Side-chain changes in a nanobody directed at bacterial valyl-tRNA synthetase

This site on bacterial valyl-tRNA synthetase posed a mixed chemical problem. Loop segments offered backbone hydrogen-bonding groups beside a helix bearing both charged and small nonpolar side chains, so a binder had to cover hydrophobic surface without leaving polar groups unpaired. All structures and outcomes below were computed, and none was confirmed by experiment.

Target sequence, possibly a single domain: MDVTPLVPSGAQIIQAYADGTFRISGTVHDGAVIVFPDQTVNWTVSTDMGVDDFAPLLARASELDVVLLGLGAGVANPPFELRRALKDRGLAVDFMDTGAACRTYNVLMAEGRRVAAALLPV

Starting nanobody: EVQLVESGGGLVQAGGSLRLSCAASGRIRSIEIMGWFRQAPGKERTFVARIYWDDGSTYYADSVKGRFTISRDNAKNTVYLQMNSLKPEDTAIYYCAALVVLSATEQDLYWGQGTQVTVSS

The two are predicted to dock like this:
Amino acid sequence: MDVTPLVPSGAQIIQAYADGTFRISGTVHDGAVIVFPDQTVNWTVSTDMGVDDFAPLLARASELDVVLLGLGAGVANPPFELRRALKDRGLAVDFMDTGAACRTYNVLMAEGRRVAAALLPV
Amino acid sequence: EVQLVESGGGLVQAGGSLRLSCAASGRIRSIEIMGWFRQAPGKERTFVARIYWDDGSTYYADSVKGRFTISRDNAKNTVYLQMNSLKPEDTAIYYCAALVVLSATEQDLYWGQGTQVTVSS
């Protein structure tokens, strides 16, 4: 995201991430979300997370340099197979805990990078 | 209520130097990044330099690399931009920006009001 606009309208910044919710550019979202540079959507994600859960991101894969996957409070068993399957379909995905993903998303947006975040709540 | 206040702008001859400062104040748990952007007349605001507060890593736009140096004073929550070998094309309003951590689970992006730098030939 280019941070050059005087008042960035529609640009998403993740302001809070606690108690099962996110505040993103002033709007509170309950539960899992996908945060694009220009919008945030609810994320319907399976307990056995797979490629099909990433359909909204896959639809916009050519617009993104990297996707951050926030796996909740911690990352015990990174889903390496899922990362490879998504990479084969054009999505570069990095795993981390949800707090780290939120902070990294904001840093990358401040750098003007084309980033999205798929976030399980904490 | 976090505020960023820039200072140090002014008129300078080409080849000269200026040092900008930006102090962050208010309820700040920590700073993640501070940086400088500039907006020339009739142009979009563009990136100049940033510094990561944790490790002091710096990054520069190609147009200023080797001439500008960003630095920080952690105790004062202040970032500086030393601008050397100034050129007329460096003329712009310079804005400070900061990604600020407000609590364990909150952060936001803040901007200063800007300070004018004018480089005459």
């Amino acid at each position: 995201m280019d941070v050059t606009p005087l008042v960035p309208s529609g640009a998403q910044i993740i302001q809070a991430y606690a108690d099962g919710t996110f505040r993103i550019s002033g709007t509170v979202h309950d539960g899992a979300v996908i945060v694009f540079p220009d919008q945030t959507v609810n994320w319907t994600v399976s307990t056995d997370m797979g490629v099909d859960d990433f359909a909204p991101l896959l639809a916009r894969a050519s617009e993104l340099d990297v996707v951050l996957l926030g796996l909740g409070a911690g990352v015990a068993n990174p889903p390496f197979e899922l990362r490879r399957a998504l990479k084969d379909r054009g999505l570069a995905v990095d795993f981390m805990d949800t707090g780290a993903a939120c902070r990294t998303y904001n840093v990358l947006m401040a750098e003007g990078r084309r980033v999205a975040a798929a976030l399980l709540p904490v | 209520e976090v505020q960023l206040v820039e200072s140090g702008g002014g008129l300078v001859q080409a080849g000269g130097s200026l040092r900008l400062s930006c102090a962050a104040s208010g309820r700040i748990r920590s700073i993640e990044i501070m940086g400088w952007f500039r907006q020339a007349p009739g142009k979009e605001r563009t990136f100049v330099a940033r510094i990561y507060w944790d490790d002091g890593s710096t990054y520069y736009a190609d147009s200023v690399k080797g001439r500008f140096t960003i630095s920080r004073d952690n105790a004062k929550n202040t970032v500086y931009l030393q601008m050397n070998s100034l050129k007329p094309e460096d003329t712009a309003i310079y804005y400070c920006a900061a990604l600020v951590v407000l609590s364990a689970t909150e952060q936001d992006l803040y901007w200063g009001q800007g300070t004018q730098v004018t480089v005459s030939s």

Residues were numbered sequentially along each chain, without an antibody scheme. Initially, the binder's CDR3 loop paired with the backbone of target Gln15 and Tyr17, CDR2 engaged target Glu111, and the framework touched target Leu6. Each round changed the working design, meaning the best binder so far, and was judged against it.

1. L99F and E106T replaced a leucine resting on target Asn106 and Val107 and a glutamate that touched target Ala16 and formed a salt bridge with Arg23. The predicted binding outlook was strongly negative. The variant could not be placed reliably; crowding at the helix or loss of the charge pair may have been responsible.

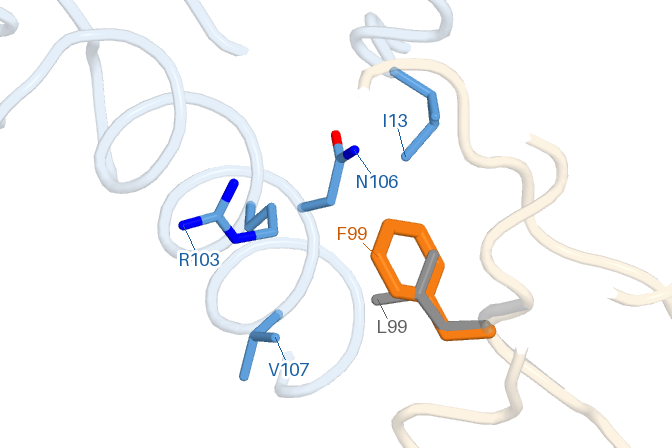
L99F is overlaid on the earlier pose near target Asn106 and Val107, with the old side chain gray, the new one orange and target residues blue. Here and below, any dashes link polar atoms that lie close in one sampled model; the discussion ignores those that don't recur across predictions.

2. V101A shortened a CDR3 residue that had no stable target contact. The model suggested higher affinity, and the change was kept. Ala101 made no stable contact either, but the binder shifted, bringing its Tyr110 and Trp111 to target Pro5 and Leu6 while losing packing at Ala16 and Asn106. The benefit was probably indirect.

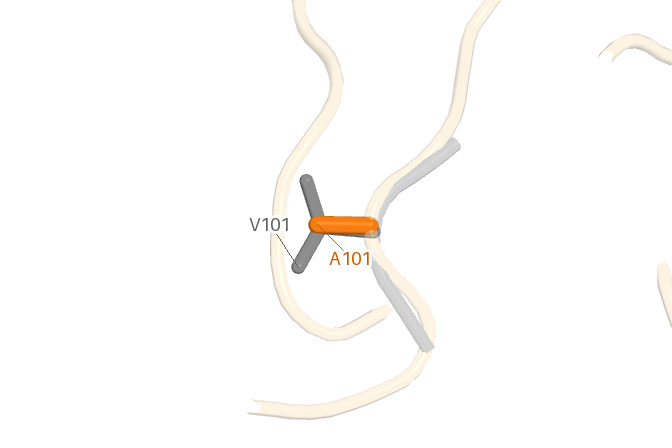
V101A is shown with no target residue close enough to draw.

3. E32D, A104P and Q107M were combined. Glu32 had no steady partner, Ala104 grazed target Tyr17, and Gln107 contacted target Gln15, Arg103 and Asn106. Predicted association was disfavored relative to the working design. Asp32 reached target Arg103, and Met107 kept the backbone bond to Gln15 and added packing that included Tyr17 and Cys102. Losing the hydrogen bond to Asn106 and the recently gained Pro5 and Leu6 contacts may have outweighed this.

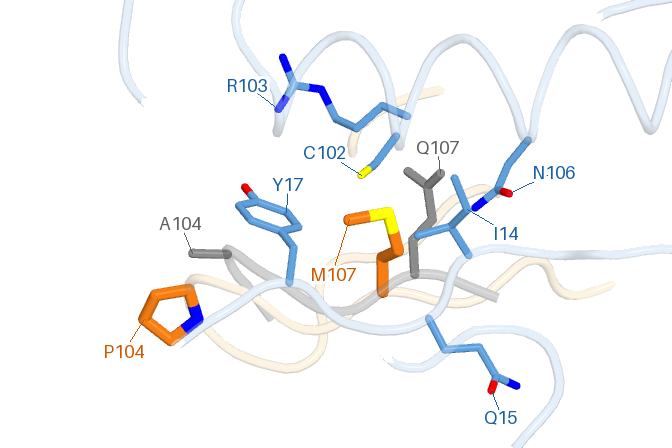
Q107M and A104P are shown with target Gln15, Tyr17, Cys102 and Arg103.

4. I33V, A101L and D108K altered an isoleucine lying against target Val107, an unengaged alanine and an aspartate hydrogen-bonded to target Gln15. The computed binding outlook was strongly positive, and all three were carried forward. In a shifted pose, Leu101 lay against target Arg103, which also gained a salt bridge from binder Glu32, while binder Phe37 met target Ala110. Val33 only brushed Val107, and Lys108 had no steady partner. Better engagement of Arg103 plausibly outweighed the contacts lost, although no change was isolated.

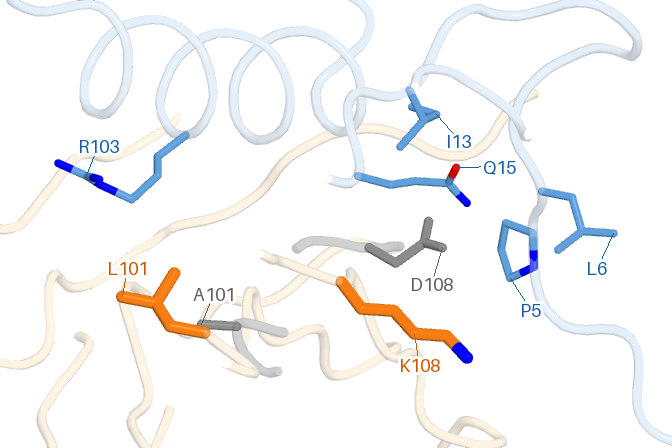
D108K and A101L are shown with target Leu6, Gln15 and Arg103.

5. L101V, A104P and K108D changed the leucine on target Arg103, the alanine skimming target Tyr17 and the unpartnered lysine. The model suggested much lower affinity and gave no dependable pose. Two changes restored starting residues, hinting that Leu101, Lys108 or both mattered, though the proline confounded this reading.

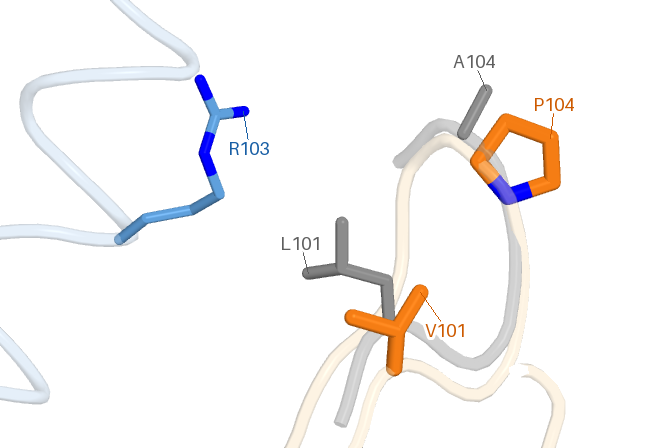
A104P and L101V are shown with target Arg103.

6. L109D put a carboxylate where leucine had touched target Ala110. Modelled association was strongly disfavored. Asp109 only grazed target Ile13 and Asn106, and a new hydrogen bond from binder Arg45 to the target Leu6 backbone did not compensate. The likely cost was losing nonpolar contact while partly desolvating an unpaired charge.

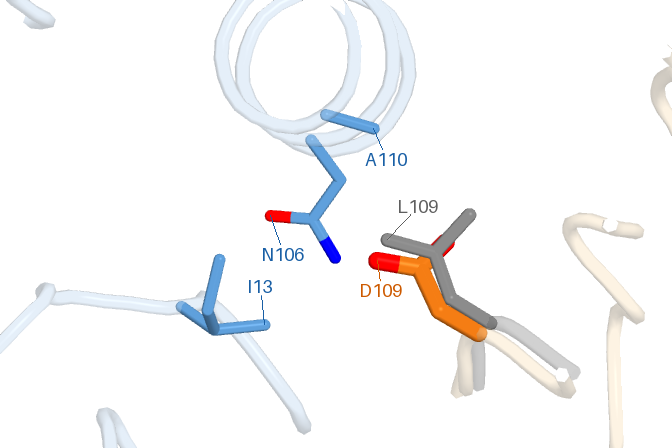
L109D is shown with target Ile13, Asn106 and Ala110.

7. R50P and E106G removed the binder's salt-bridge partners for target Glu111 and Arg23, respectively; Arg50 had also touched target Val107. The predicted outlook for binding was very poor, and no reliable complex emerged. Besides deleting charges, proline could have distorted its strand and glycine loosened CDR3.

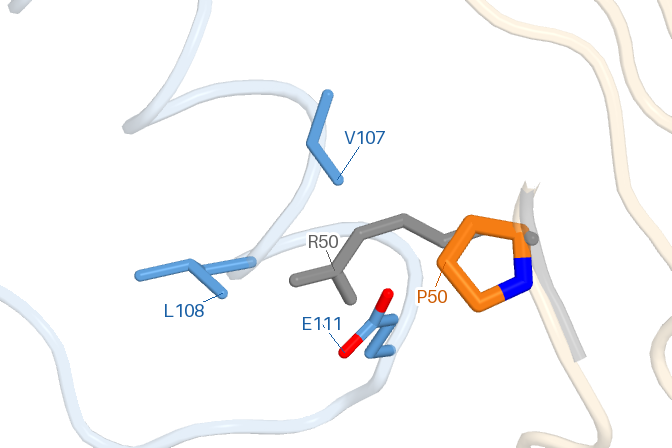
R50P is overlaid on the earlier pose near target Val107, Leu108 and Glu111.

8. Y52M, E106N and Q107F came together. Tyr52 brushed target Val107, Glu106 paired with target Arg23, and Gln107 lay against target Tyr17 and Arg103 while bonding to the backbone of Ile14, Gln15 and Cys102. The model suggested a large fall in affinity and left the pose unresolved. A rigid ring may have fitted poorly in the glutamine's place, and asparagine lacked the charge for a salt bridge.

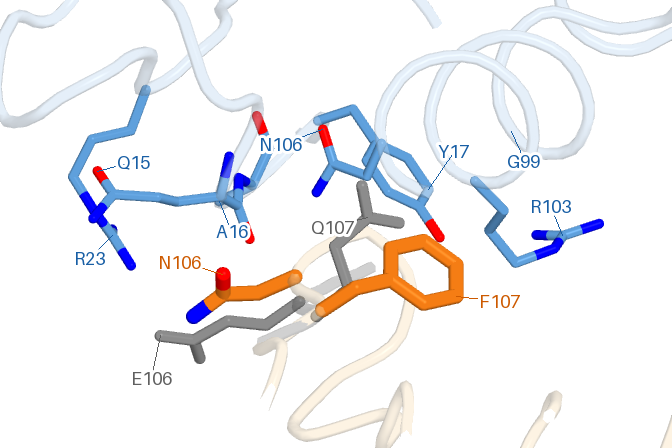
Q107F and E106N are overlaid on the earlier pose near target Gln15, Tyr17, Arg23 and Arg103.

9. R50H, T105H and Q107K replaced the arginine paired with target Glu111, a threonine on target Tyr17 and Ala18, and the glutamine between the target's loop and helix. Computed association was heavily disfavored. The binder adopted a different pose, with His50 against target Phe80, Arg83 and Phe95, Lys107 paired with target Glu81, and His105 unengaged. The move suggested that the original site no longer suited it.

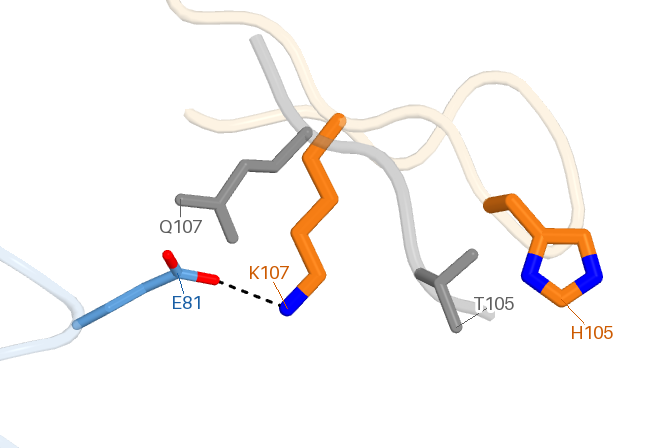
Q107K and T105H are shown with target Glu81, the old binder overlaid on the new pose.

10. L101Q and A104E introduced polar groups where leucine covered target Arg103 and alanine lightly met target Tyr17. The modelled binding outlook was strongly negative. With no trustworthy pose, reduced nonpolar cover for Arg103 remained only a possible cause.

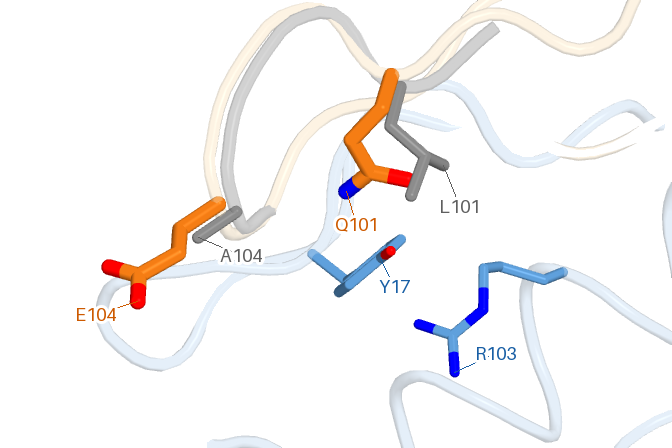
L101Q and A104E are shown with target Tyr17 and Arg103.

11. L99P, L101F and L109T replaced two leucines on target Arg103 and a third on target Ala110. The model suggested far weaker binding and could not settle on a placement. Reshaping so much of the nonpolar face of CDR3 probably spoiled its fit.

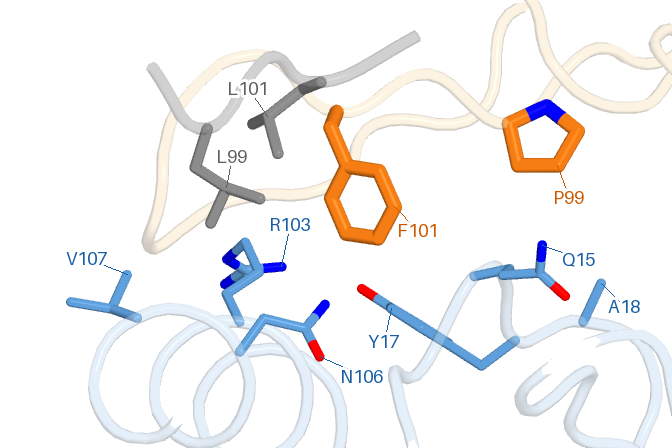
L101F and L99P are shown with target Tyr17, Arg103, Asn106 and Val107.

12. T105R changed only the threonine that paired backbone to backbone with target Tyr17 and also touched Ala18. Predicted association was strongly disfavored, and the geometry was uncertain. Arginine could in principle make the same backbone bond, so its length or charge was the likelier problem.

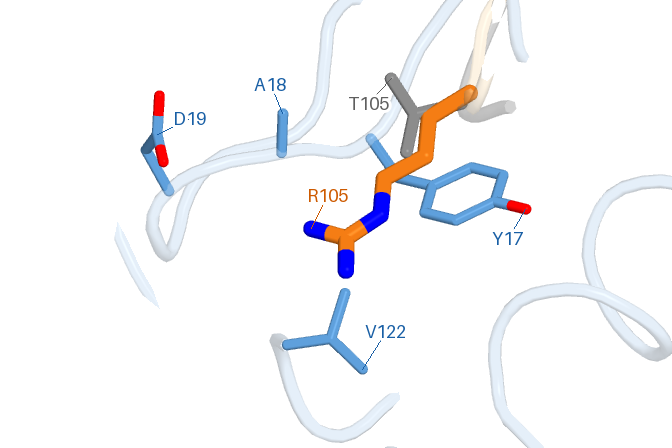
T105R is shown with target Tyr17, Ala18 and Asp19.

13. L99F, now alone, enlarged a leucine resting on target Arg103. The predicted binding outlook was negative. Phe99 spread across target Asn106, Val107 and Ala110, but binder Leu101 lost Arg103, and binder Gln107 lost its bond to Ile14 and its packing against Gln15. The ring apparently gained contacts at its neighbors' expense.

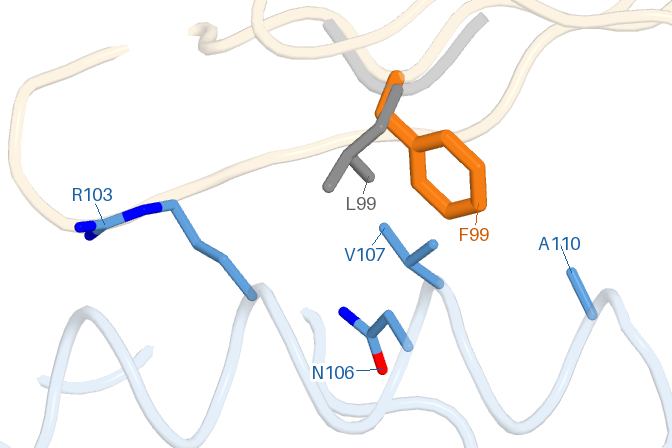
L99F is shown with target Arg103, Asn106, Val107 and Ala110.

14. T105I kept the branching of the threonine on target Tyr17 and Ala18 but replaced its hydroxyl with an ethyl group. The model suggested much lower affinity, with no credible pose. Taken with the arginine result, this implied a need for small size, the hydroxyl or both.

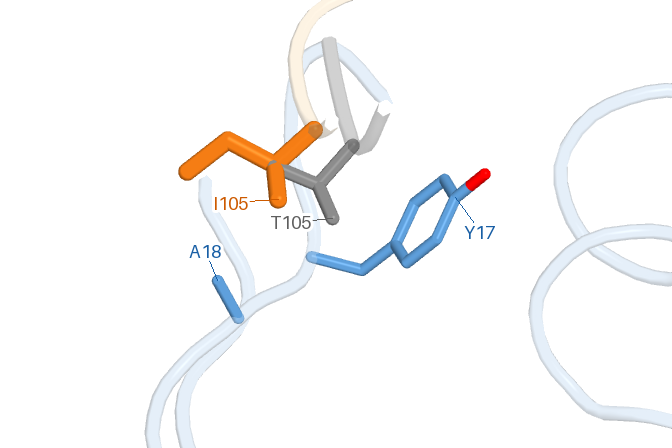
T105I is shown with target Tyr17 and Ala18.

15. A104P and Q107M revisited the alanine grazing target Tyr17 and the glutamine bonded to the backbone of target Ile14, Gln15 and Cys102. Predicted association was favored over the working design, and both were kept. Pro104 made a backbone hydrogen bond to Tyr17. Met107 retained only the Gln15 bond but lay against Tyr17, Cys102 and Arg103. Proline may have stiffened the loop while flexible methionine filled the space. The contrast with round 3 could have reflected the absence of E32D or the changes adopted in round 4.

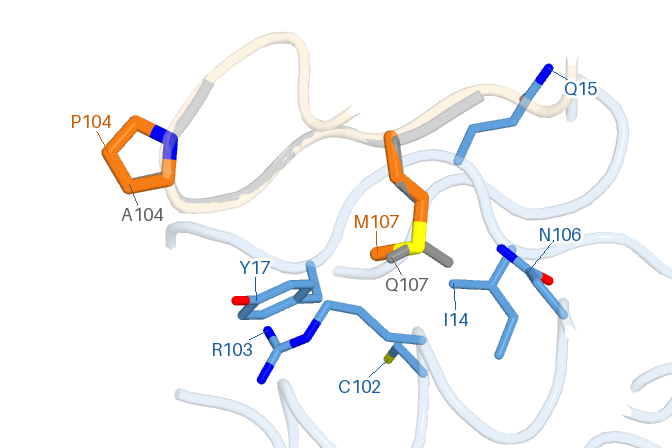
Q107M and A104P are shown with target Ile14, Gln15, Tyr17, Cys102 and Arg103.

16. R50S, E106W and L109Y replaced the salt-bridge partners of target Glu111 and Arg23 and the leucine on target Ile13 and Ala110. The computed binding outlook was strongly negative. In a shifted pose, Ser50 hydrogen-bonded to Glu111, Trp106 covered target Gln15, Ala16 and Arg23, and Tyr109 lay along the helix. These contacts probably could not replace the two charge pairs.

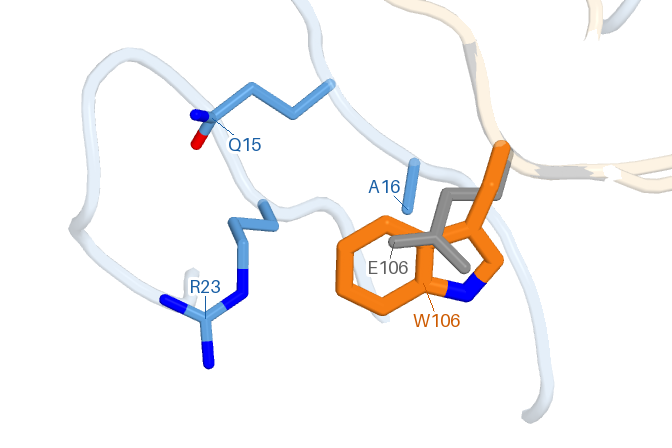
E106W is shown with target Gln15, Ala16 and Arg23.

17. L99K added a charge where leucine touched target Arg103 and Asn106. The model suggested far lower affinity and gave no reliable arrangement. Repulsion from Arg103 and poorer nonpolar packing were plausible causes.

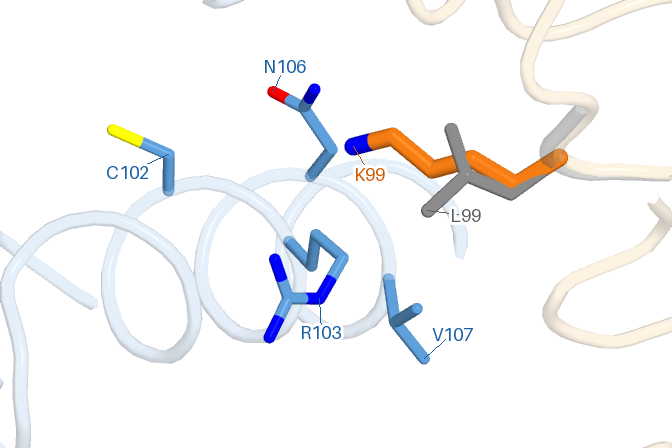
L99K is overlaid on the earlier pose near target Arg103, Asn106 and Val107.

The best design came from round 15 and differed from the start by I33V, V101L, A104P, Q107M and D108K. It was predicted to bind far better than the starting nanobody, through a confidently modelled interface.

Final sequence: EVQLVESGGGLVQAGGSLRLSCAASGRIRSIEVMGWFRQAPGKERTFVARIYWDDGSTYYADSVKGRFTISRDNAKNTVYLQMNSLKPEDTAIYYCAALVLLSPTEMKLYWGQGTQVTVSS

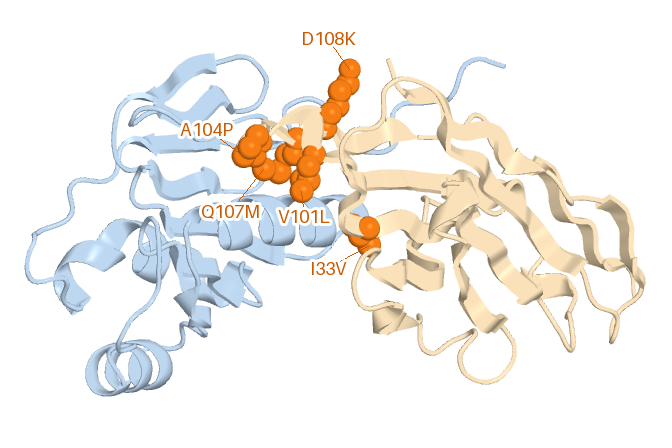
The final complex is shown with the target pale blue, the binder pale orange and side chains differing from the start as orange spheres.

Overall, the predictions favored a CDR3 that paired with the backbone of target Gln15 and Tyr17, with threonine at binder position 105 and, as a pair, proline at 104 and methionine at 107. They favored leucines at binder positions 99 and 101 against target Arg103, and at 109 against target Ile13 and Ala110. Complementary charges surrounded this core: binder Glu32, Arg50 and Glu106 met target Arg103, Glu111 and Arg23, respectively, although none was changed alone. Binder framework residues, including Phe37, Arg45 and Trp111, extended the interface over target Leu6 and Ala110. The predictions argued against charge at binder positions 99 and 109, an aromatic ring at 99, larger side chains at 105, and combinations that gave up salt bridges, even when new contacts appeared.